A tryptophan closes one of the helices at this site on the target, an antibiotic biosynthesis monooxygenase from a Syntrophomonadaceae bacterium. The binder is an antibody Fv. All structures and binding effects here are computed from modelled interfaces, not measured.

Target sequence: MITVISELSLKPGKLSVFIEGWAEIVEEYRKEPACHAYNVFVDKNNENVCFMIGKWDDEQAYQNHLESPAYKRAYTYSIGWLTREPETVICRKVI

Starting design: VH: EVQLVESGGGLVQPGGSLRLSCAASEFTYRFSLLSWVRQAPGKGLEWVSVILGETITDYADSVKGRFTISRDNSKNTLYLQMNSLRAEDTGVYYCARLEPPNKFYWGQGTLVTVSS VL: DIQMTQSPSSLSASVGDRVTITCQASQDIKKNLNWYQQKPGKAPKLLIFDATDLETGVPSRFSASGSGTDFTFTISSLQPEDIATYYCHQNYDERWTFGQGTRLEIK

The two are predicted to dock like this:
């Protein structure tokens, strides 16, 4: 089990439209058997910063997810509203 | 500002091959969308292929199995390898780039003619 | 794939007229809709992105509205230099699709 955390920086005023599309994307991700959890958070003190936190069976399952139609759509949907590249970290649980 | 310049078009017989290039002044290697779009003479725009980041690709059904999109980050160049060309592949081929912060870049196009 | 239906296919109008072009998506694409102008022998030129946002340097007589499935592009007062073919484009997913185009001519 791994946790993948991505930080996304949004253009000002784009949070509402971004979340609208991502609500559908999250539902699709959660249907994937290898996806144990997927949630979207916004920085309480900065509405332009979102965190995507997903739990996956392992790194291979995550790599397979990157080839899915849902991920390709998420990539395309998101790229136009970002100010910079997302920062992604693949984590193992230690506590 | 990114500038995109396509090259490698020309006249080729059916069944032949061409490799198109799209040179850019710079790429965002980890999070970019690079696409090929074509336009047959007197017709509309038709998406051909995309590469997301470095390795994630997709193709229009009409070209799948015949065309391969790729990129060379050391040369800031996008490629389209076109095999088993058909008359219906004739058209102007544009490359397009979308990257943060939401800039659409289009090249000027390169003409591919597939004819006996 | 998401189908984009653009209307009309061609349009004749006089200088100074208000011109309206519509585009309908086969599914909800939110605001992921762009409008392009293309003149003969030239690459498409982006006019509108995110359904409503005017690209830098584009004259204010161009505007657009809509979200979801129904989108409208408007030229408030047609100028001679606006003669072109116009396309809508969805970038909701990676499998881009375009409207068939609207050829705009002067009467």
């Amino acid at each position: 089990m791994i946790t993948v955390i991505s930080e996304l920086s949004l253009k000002p005023g784009k949070l509402s439209v971004f979340i609208e599309g991502w609500a559908e994307i999250v539902e699709e991700y959660r249907k994937e058997p290898a996806c144990h959890a997927y949630n979207v958070f916004v920085d309480k003190n900065n509405e332009n910063v979102c965190f995507m936190i997903g739990k996956w069976d392992d790194e291979q399952a995550y790599q397979n997810h990157l080839e899915s139609p849902a991920y390709k759509r998420a990539y395309t949907y998101s790229i136009g509203w970002l100010t910079r590249e997302p920062e992604t970290v693949i984590c193992r649980k230690v506590i | 500002e990114v500038q995109l310049v396509e090259s490698g078009g020309g006249l080729v017989q059916p069944g032949g091959s061409l490799r198109l290039s799209c040179a850019a002044s710079e790429f965002t290697y980890r999070f970019s969308l690079l696409s090929w779009v074509r336009q047959a003479p007197g017709k509309g725009l038709e998406w051909v292929s995309v590469i997301l980041g470095e390795t994630i690709t997709d193709y229009a059904d009409s070209v799948k199995g015949r065309f391969t999109i790729s990129r060379d980050n050391s040369k800031n160049t996008l490629y389209l390898q076109m095999n088993s060309l058909r008359a219906e592949d004739t058209g102007v081929y544009y490359c397009a780039r979308l990257e943060p912060p939401n800039k659409f870049y289009w090249g000027q196009g390169t003409l591919v003619t597939v004819s006996s | 794939d998401i189908q984009m239906t653009q209307s009309p296919s061609s349009l004749s109008a006089s200088v100074g007229d208000r011109v309206t072009i519509t585009c309908q998506a086969s599914q909800d694409i939110k605001k992921n809709l762009n409008w392009y102008q293309q003149k003969p022998g030239k690459a498409p030129k982006l006019l509108i992105f995110d359904a409503t946002d005017l690209e830098t340097g584009v004259p204010s007589r161009f505007s657009a509205s809509g979200s979801g499935t129904d989108f409208t592009f408007t030229i408030s007062s047609l100028q001679p230099e606006d003669i072109a073919t116009y396309y809508c484009h969805q970038n909701y997913d990676e499998r881009w699709t375009f409207g068939q185009g609207t050829r705009l001519e002067i009467k």

Numbering is sequential along each chain. Binder residues are marked VH or VL; the rest are the target's. That tryptophan, Trp81, faces VL, while VH covers Tyr75, Ile79 and the loop from Leu82 to Pro86.

## Variant 1

The model suggests that valine in place of VH Leu52, with aspartate in place of VL Glu94, leaves affinity far lower than at the start. VH Leu52 originally lies against Lys72 and Tyr75, while VL Glu94 touches Lys72 and makes a backbone hydrogen bond with Thr76. No reliable pose emerges, so contacts cannot explain the loss.

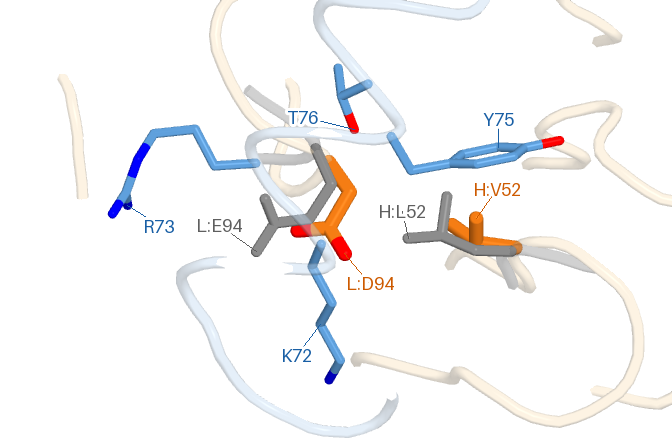
Aspartate at VL 94 and valine at VH 52 near Lys72, Arg73, Tyr75 and Thr76, with old side chains gray, new ones orange and target residues blue. Throughout, dashed lines are the polar contacts of just the one model drawn; the text goes by what most predictions agree on, which may be fewer bonds.

## Variant 2

With isoleucine in place of VH Thr55, phenylalanine in place of both VH Asp58 and VL Tyr92, and tyrosine in place of VH Leu98, the predicted complex is much less stable. The mutations remove the VL Tyr92 hydroxyl, which can hydrogen-bond to Glu24 and Arg73, and add bulk beside Ile79. The docking is too uncertain to assign blame.

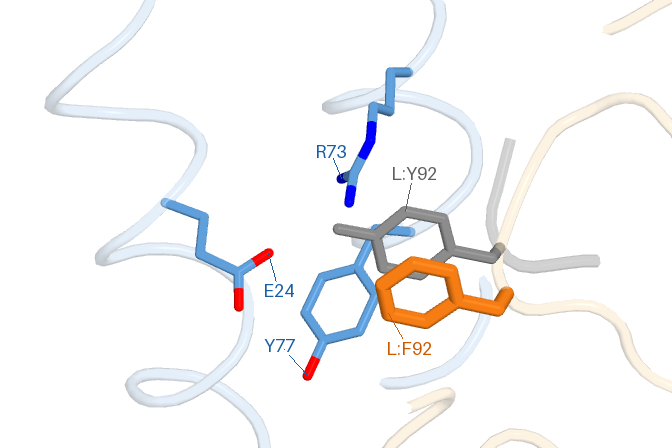
Phenylalanine at VL 92, with Glu24, Arg73 and Tyr77.

## Variant 3

Alanine in place of VH Ser32, with methionine in place of VL Glu94, is predicted to weaken binding greatly. The original residues make backbone hydrogen bonds with Tyr75 and Thr76 respectively. Their fate is unknown, since the model cannot place this variant confidently.

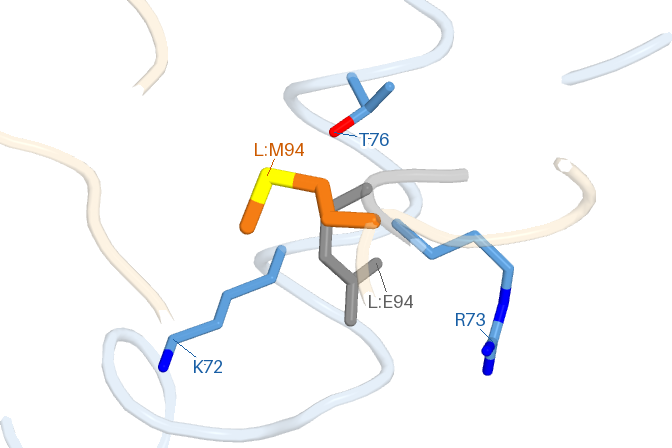
Methionine at VL 94, with Lys72, Arg73 and Thr76.

## Variant 4

The model suggests that serine in place of VH Arg30 and glycine in place of VH Pro101 raise affinity. The arginine only grazes Glu85, whereas the serine hydrogen-bonds to it. Glycine trades proline's contact with Thr83 for a main-chain hydrogen bond with Leu82, plausibly helped by its flexibility and free amide. Although VL Asp50 loses bonds to Lys14 and Trp81, both mutations are carried forward.

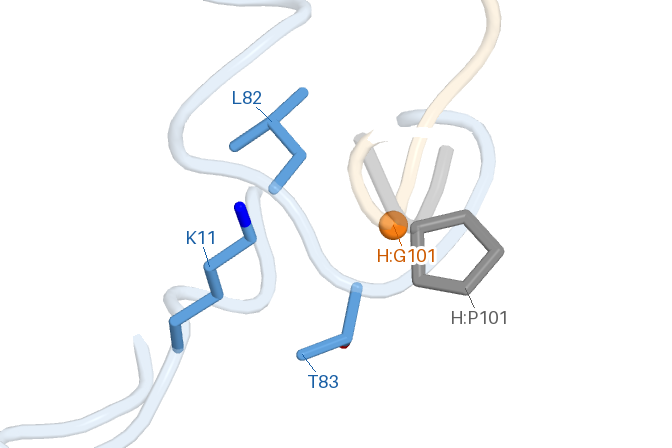
Glycine at VH 101, with Lys11, Leu82 and Thr83.

## Variant 5

With leucine in place of VL Lys31 and alanine in place of VL Glu94, the modelled complex is more stable than the best design so far. Leucine keeps the contact with Val17, a natural partner for a nonpolar side chain. Alanine preserves the Lys72 contact and Thr76 backbone bond, so neither needs the carboxylate. VH Asp58 gains a salt bridge to Lys72, and VH Asn102 a main-chain bond to Gly80. This becomes the best design so far.

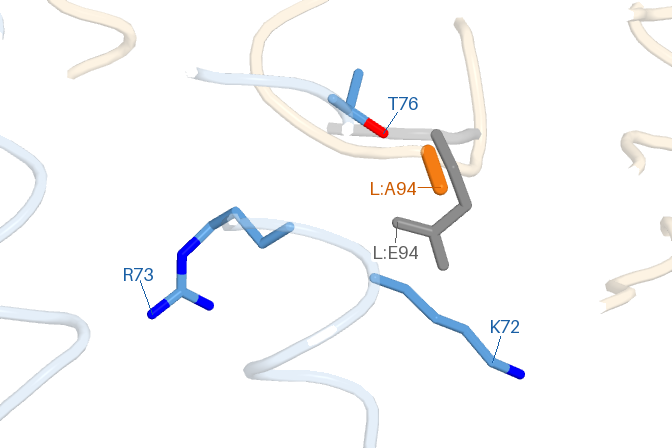
Alanine at VL 94, with Lys72, Arg73 and Thr76.

## Variant 6

Lysine in place of VH Leu98, with leucine in place of VH Pro100, weakens predicted binding. The lysine still lies on Ile79 and adds a hydrogen bond to the Thr76 backbone. Position 100, however, loses Ile79, and VH Asn102 loses its Gly80 bond, perhaps because the loop shifts without proline. Neither mutation is kept.

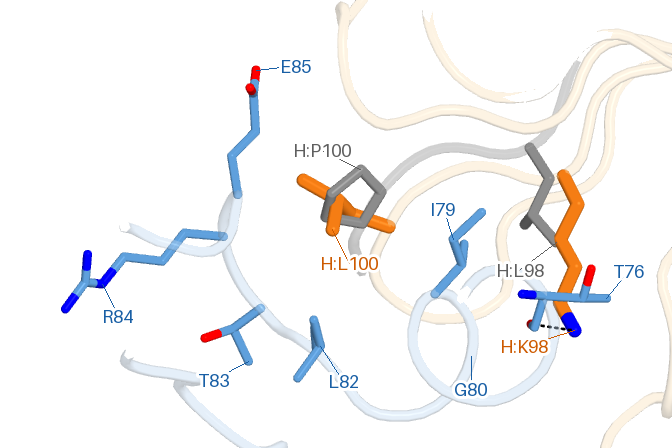
Leucine at VH 100 and lysine at VH 98, with Thr76, Ile79, Leu82 and Arg84.

## Variant 7

The model suggests that tyrosine in place of VH Ser32, arginine in place of VH Gly101, aspartate in place of VH Asn102 and lysine in place of VL Tyr92 leave affinity much lower. The original residues hydrogen-bond with Tyr75, Leu82, Gly80 and Glu24 respectively. Without a credible new pose, the cause stays open.

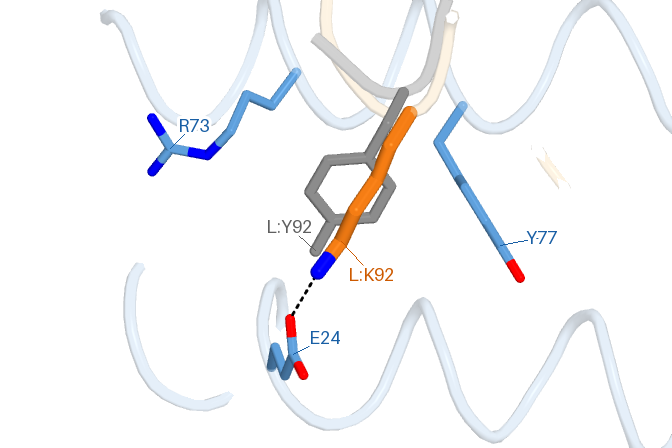
Lysine at VL 92, with Glu24, Arg73 and Tyr77.

## Variant 8

With isoleucine in place of both VH Leu33 and VL Phe49, leucine in place of VH Asn102 and lysine in place of VL Leu31, the predicted complex is far less stable. VH Ile33 extends its contacts from Thr76 to Tyr75 and Ile79. But VH 102 loses its Gly80 bond, VL 31 leaves Val17, and VL Asn32 leaves Tyr77 and Trp81, suggesting a looser VL grip.

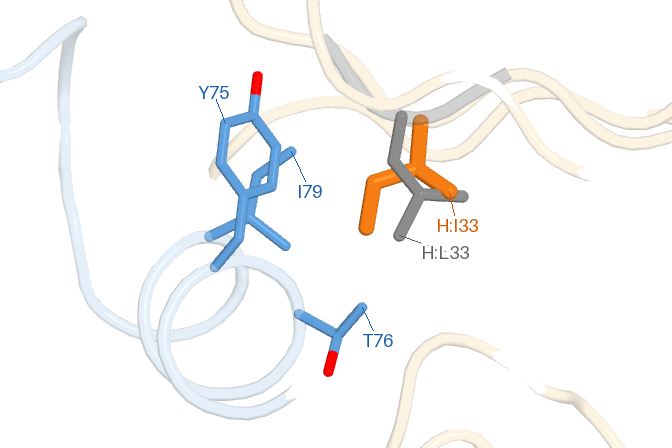
Isoleucine at VH 33, with Tyr75, Thr76 and Ile79.

## Variant 9

Asparagine in place of VH Phe31, with arginine in place of VL Asp53, is expected to weaken binding sharply. The phenyl ring nestles among Tyr75, Ile79, Leu82, Glu85 and Pro86; asparagine keeps only the Glu85 packing and adds a backbone bond with Tyr75. Arginine turns a salt bridge with Lys14 into a like-charge encounter. Both changes probably cost something.

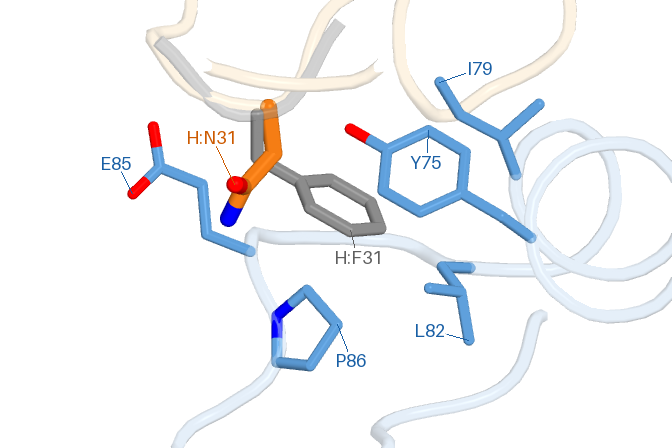
Asparagine at VH 31, with Tyr75, Ile79, Leu82, Glu85 and Pro86.

## Variant 10

The model suggests that aspartate in place of both VH Ser30 and VH Pro100, leucine in place of VH Phe31 and glutamate in place of VH Gly101 leave affinity far lower. The acids at VH 100 and 101 pair with Lys11 and Lys14, but abandon Leu82. VH Leu31 misses Tyr75 and Pro86. The salt bridges apparently cannot repay the lost fit.

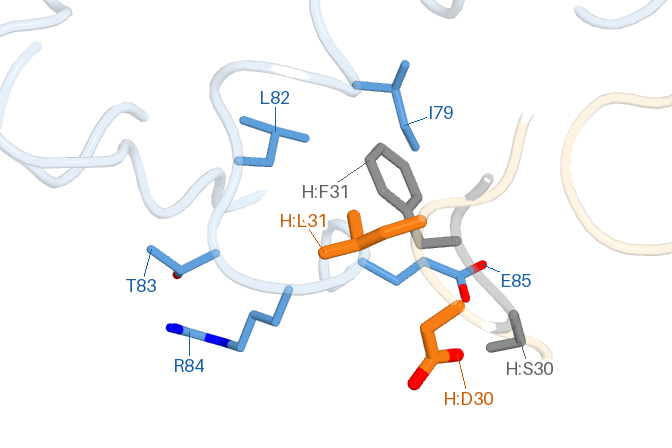
Leucine at VH 31 and aspartate at VH 30 near Ile79, Leu82 and Glu85, with the old binder laid onto the new pose.

## Variant 11

With tyrosine in place of VH Phe31, isoleucine in place of VH Leu33, glutamate in place of VH Asn102 and threonine in place of VL Ala94, the computed complex is less stable. Tyrosine keeps the ring's contacts, and threonine hydrogen-bonds to Lys72 and Thr76. The cost may lie elsewhere: VH 102 leaves Gly80, and VH Asp58 loses its Lys72 salt bridge.

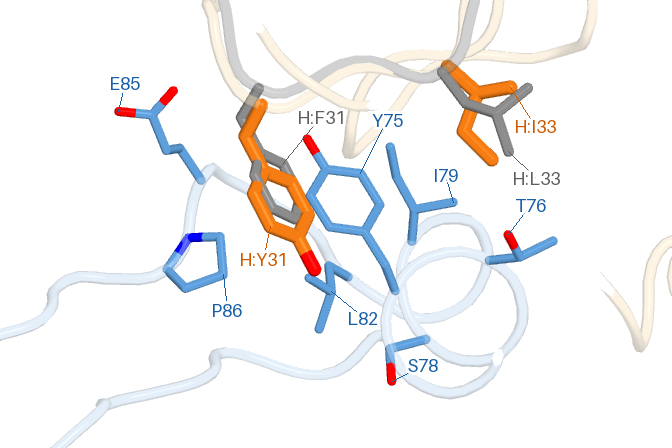
Tyrosine at VH 31 and isoleucine at VH 33, with Tyr75, Thr76, Ile79 and Glu85.

## Variant 12

Tyrosine in place of VH Leu52, leucine in place of VH Pro100, and proline in place of both VL Asp50 and VL Ala94 weaken predicted binding severely. VL 50 gives up its bonds to Lys14 and Trp81. VL 94 loses its Thr76 bond, consistent with proline lacking an amide hydrogen. The tyrosine keeps leucine's partners, but nearby VH Ile56 and VH Thr57 let go of Lys72.

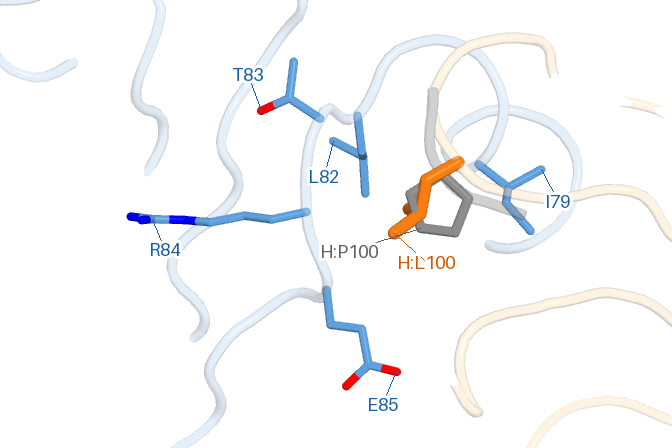
Leucine at VH 100, with Ile79, Leu82, Arg84 and Glu85.

## Variant 13

The model suggests that alanine in place of VH Leu52, with methionine in place of VL Tyr92, leaves affinity much lower. Alanine no longer reaches Lys72, and the bonds from VH Thr57 and VH Asp58 to that lysine disappear too. Methionine holds Tyr77 but loses Arg73 and the Glu24 hydrogen bond.

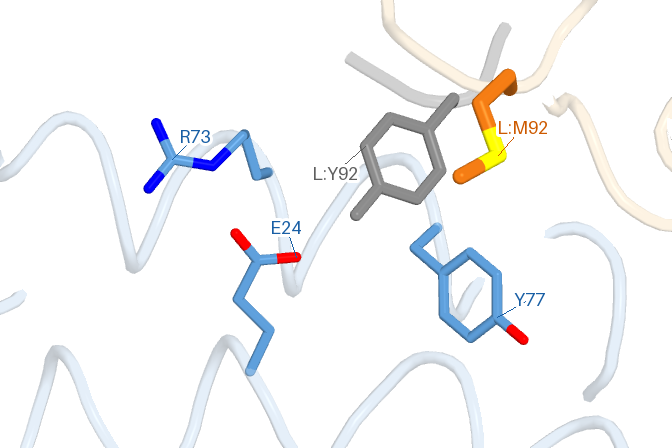
Methionine at VL 92, with Glu24, Arg73 and Tyr77.

## Variant 14

With leucine in place of VH Asn102 and phenylalanine in place of VL Tyr92, the predicted complex is less stable. Phenylalanine still rests on Arg73 and Tyr77 but has no hydroxyl for Glu24. The leucine leaves Gly80 and merely brushes Lys11. Either lost hydrogen bond could matter.

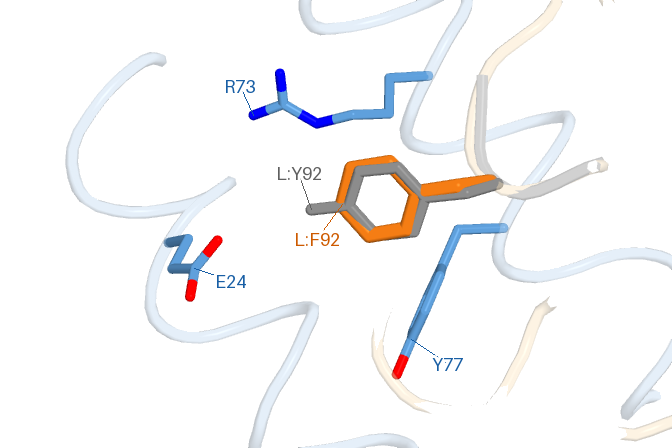
Phenylalanine at VL 92 beside Glu24, Arg73 and Tyr77.

## Variant 15

Alanine in place of VH Leu33, aspartate in place of VH Glu54, lysine in place of VH Leu98 and serine in place of VL Asn32 improve predicted binding. The alanine and serine touch the target less than their predecessors, the aspartate makes no steady contact, and the lysine stays on Ile79. Elsewhere VL Leu31 gains Trp81, VH Pro100 trades Ile79 for Thr83, and VH Asn102 swaps its Gly80 bond for one to Lys11. Smaller side chains may let the loops settle, though the contacts offer no clear explanation. All four mutations stay.

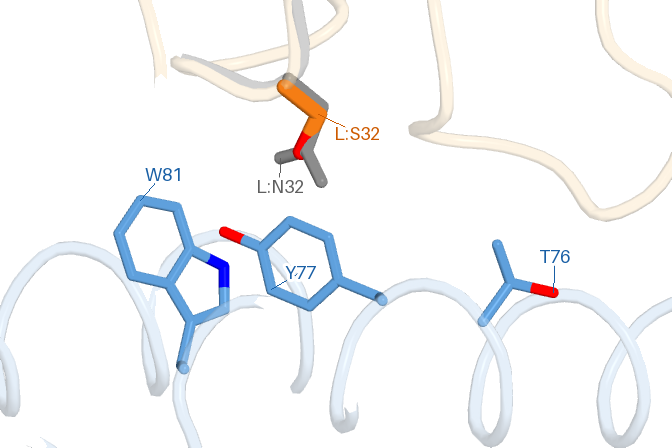
Serine at VL 32, with Thr76, Tyr77 and Trp81.

## What the target wants

Variant 15, which inherits the mutations of variants 4 and 5, is the best overall, with a confidently modelled interface and predicted binding far better than at the start.

Final design: VH: EVQLVESGGGLVQPGGSLRLSCAASEFTYSFSALSWVRQAPGKGLEWVSVILGDTITDYADSVKGRFTISRDNSKNTLYLQMNSLRAEDTGVYYCARKEPGNKFYWGQGTLVTVSS VL: DIQMTQSPSSLSASVGDRVTITCQASQDIKLSLNWYQQKPGKAPKLLIFDATDLETGVPSRFSASGSGTDFTFTISSLQPEDIATYYCHQNYDARWTFGQGTRLEIK

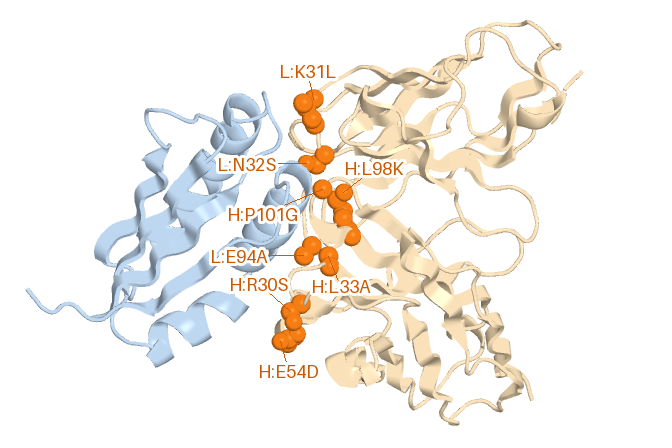
The final complex, target pale blue and binder pale orange, with side chains that differ from the start as orange spheres.

Because mutations come in groups, the preferences are inferences. The predictions favor an aromatic ring at VH 31 among Tyr75, Ile79, Leu82 and Pro86, leucine at VH 52 against Lys72 and Tyr75, and tyrosine at VL 92, its ring on Arg73 and Tyr77 and its hydroxyl at Glu24. In the VH 100–102 loop they favor proline, glycine and asparagine, packing and hydrogen-bonding around Leu82 and Lys11. Leucine suits VL 31 beside Val17 and Trp81, and alanine suits VL 94. Salt bridges from VH Asp58 to Lys72, VL Lys30 to Glu24 and VL Asp50 to Lys11 complete the interface.

The predictions argue against shrinking VH 31, resizing VH 52, removing the VL 92 hydroxyl, putting proline at VL 50 or 94, bringing positive charge up to Lys14, or trading the fit around Leu82 for extra salt bridges.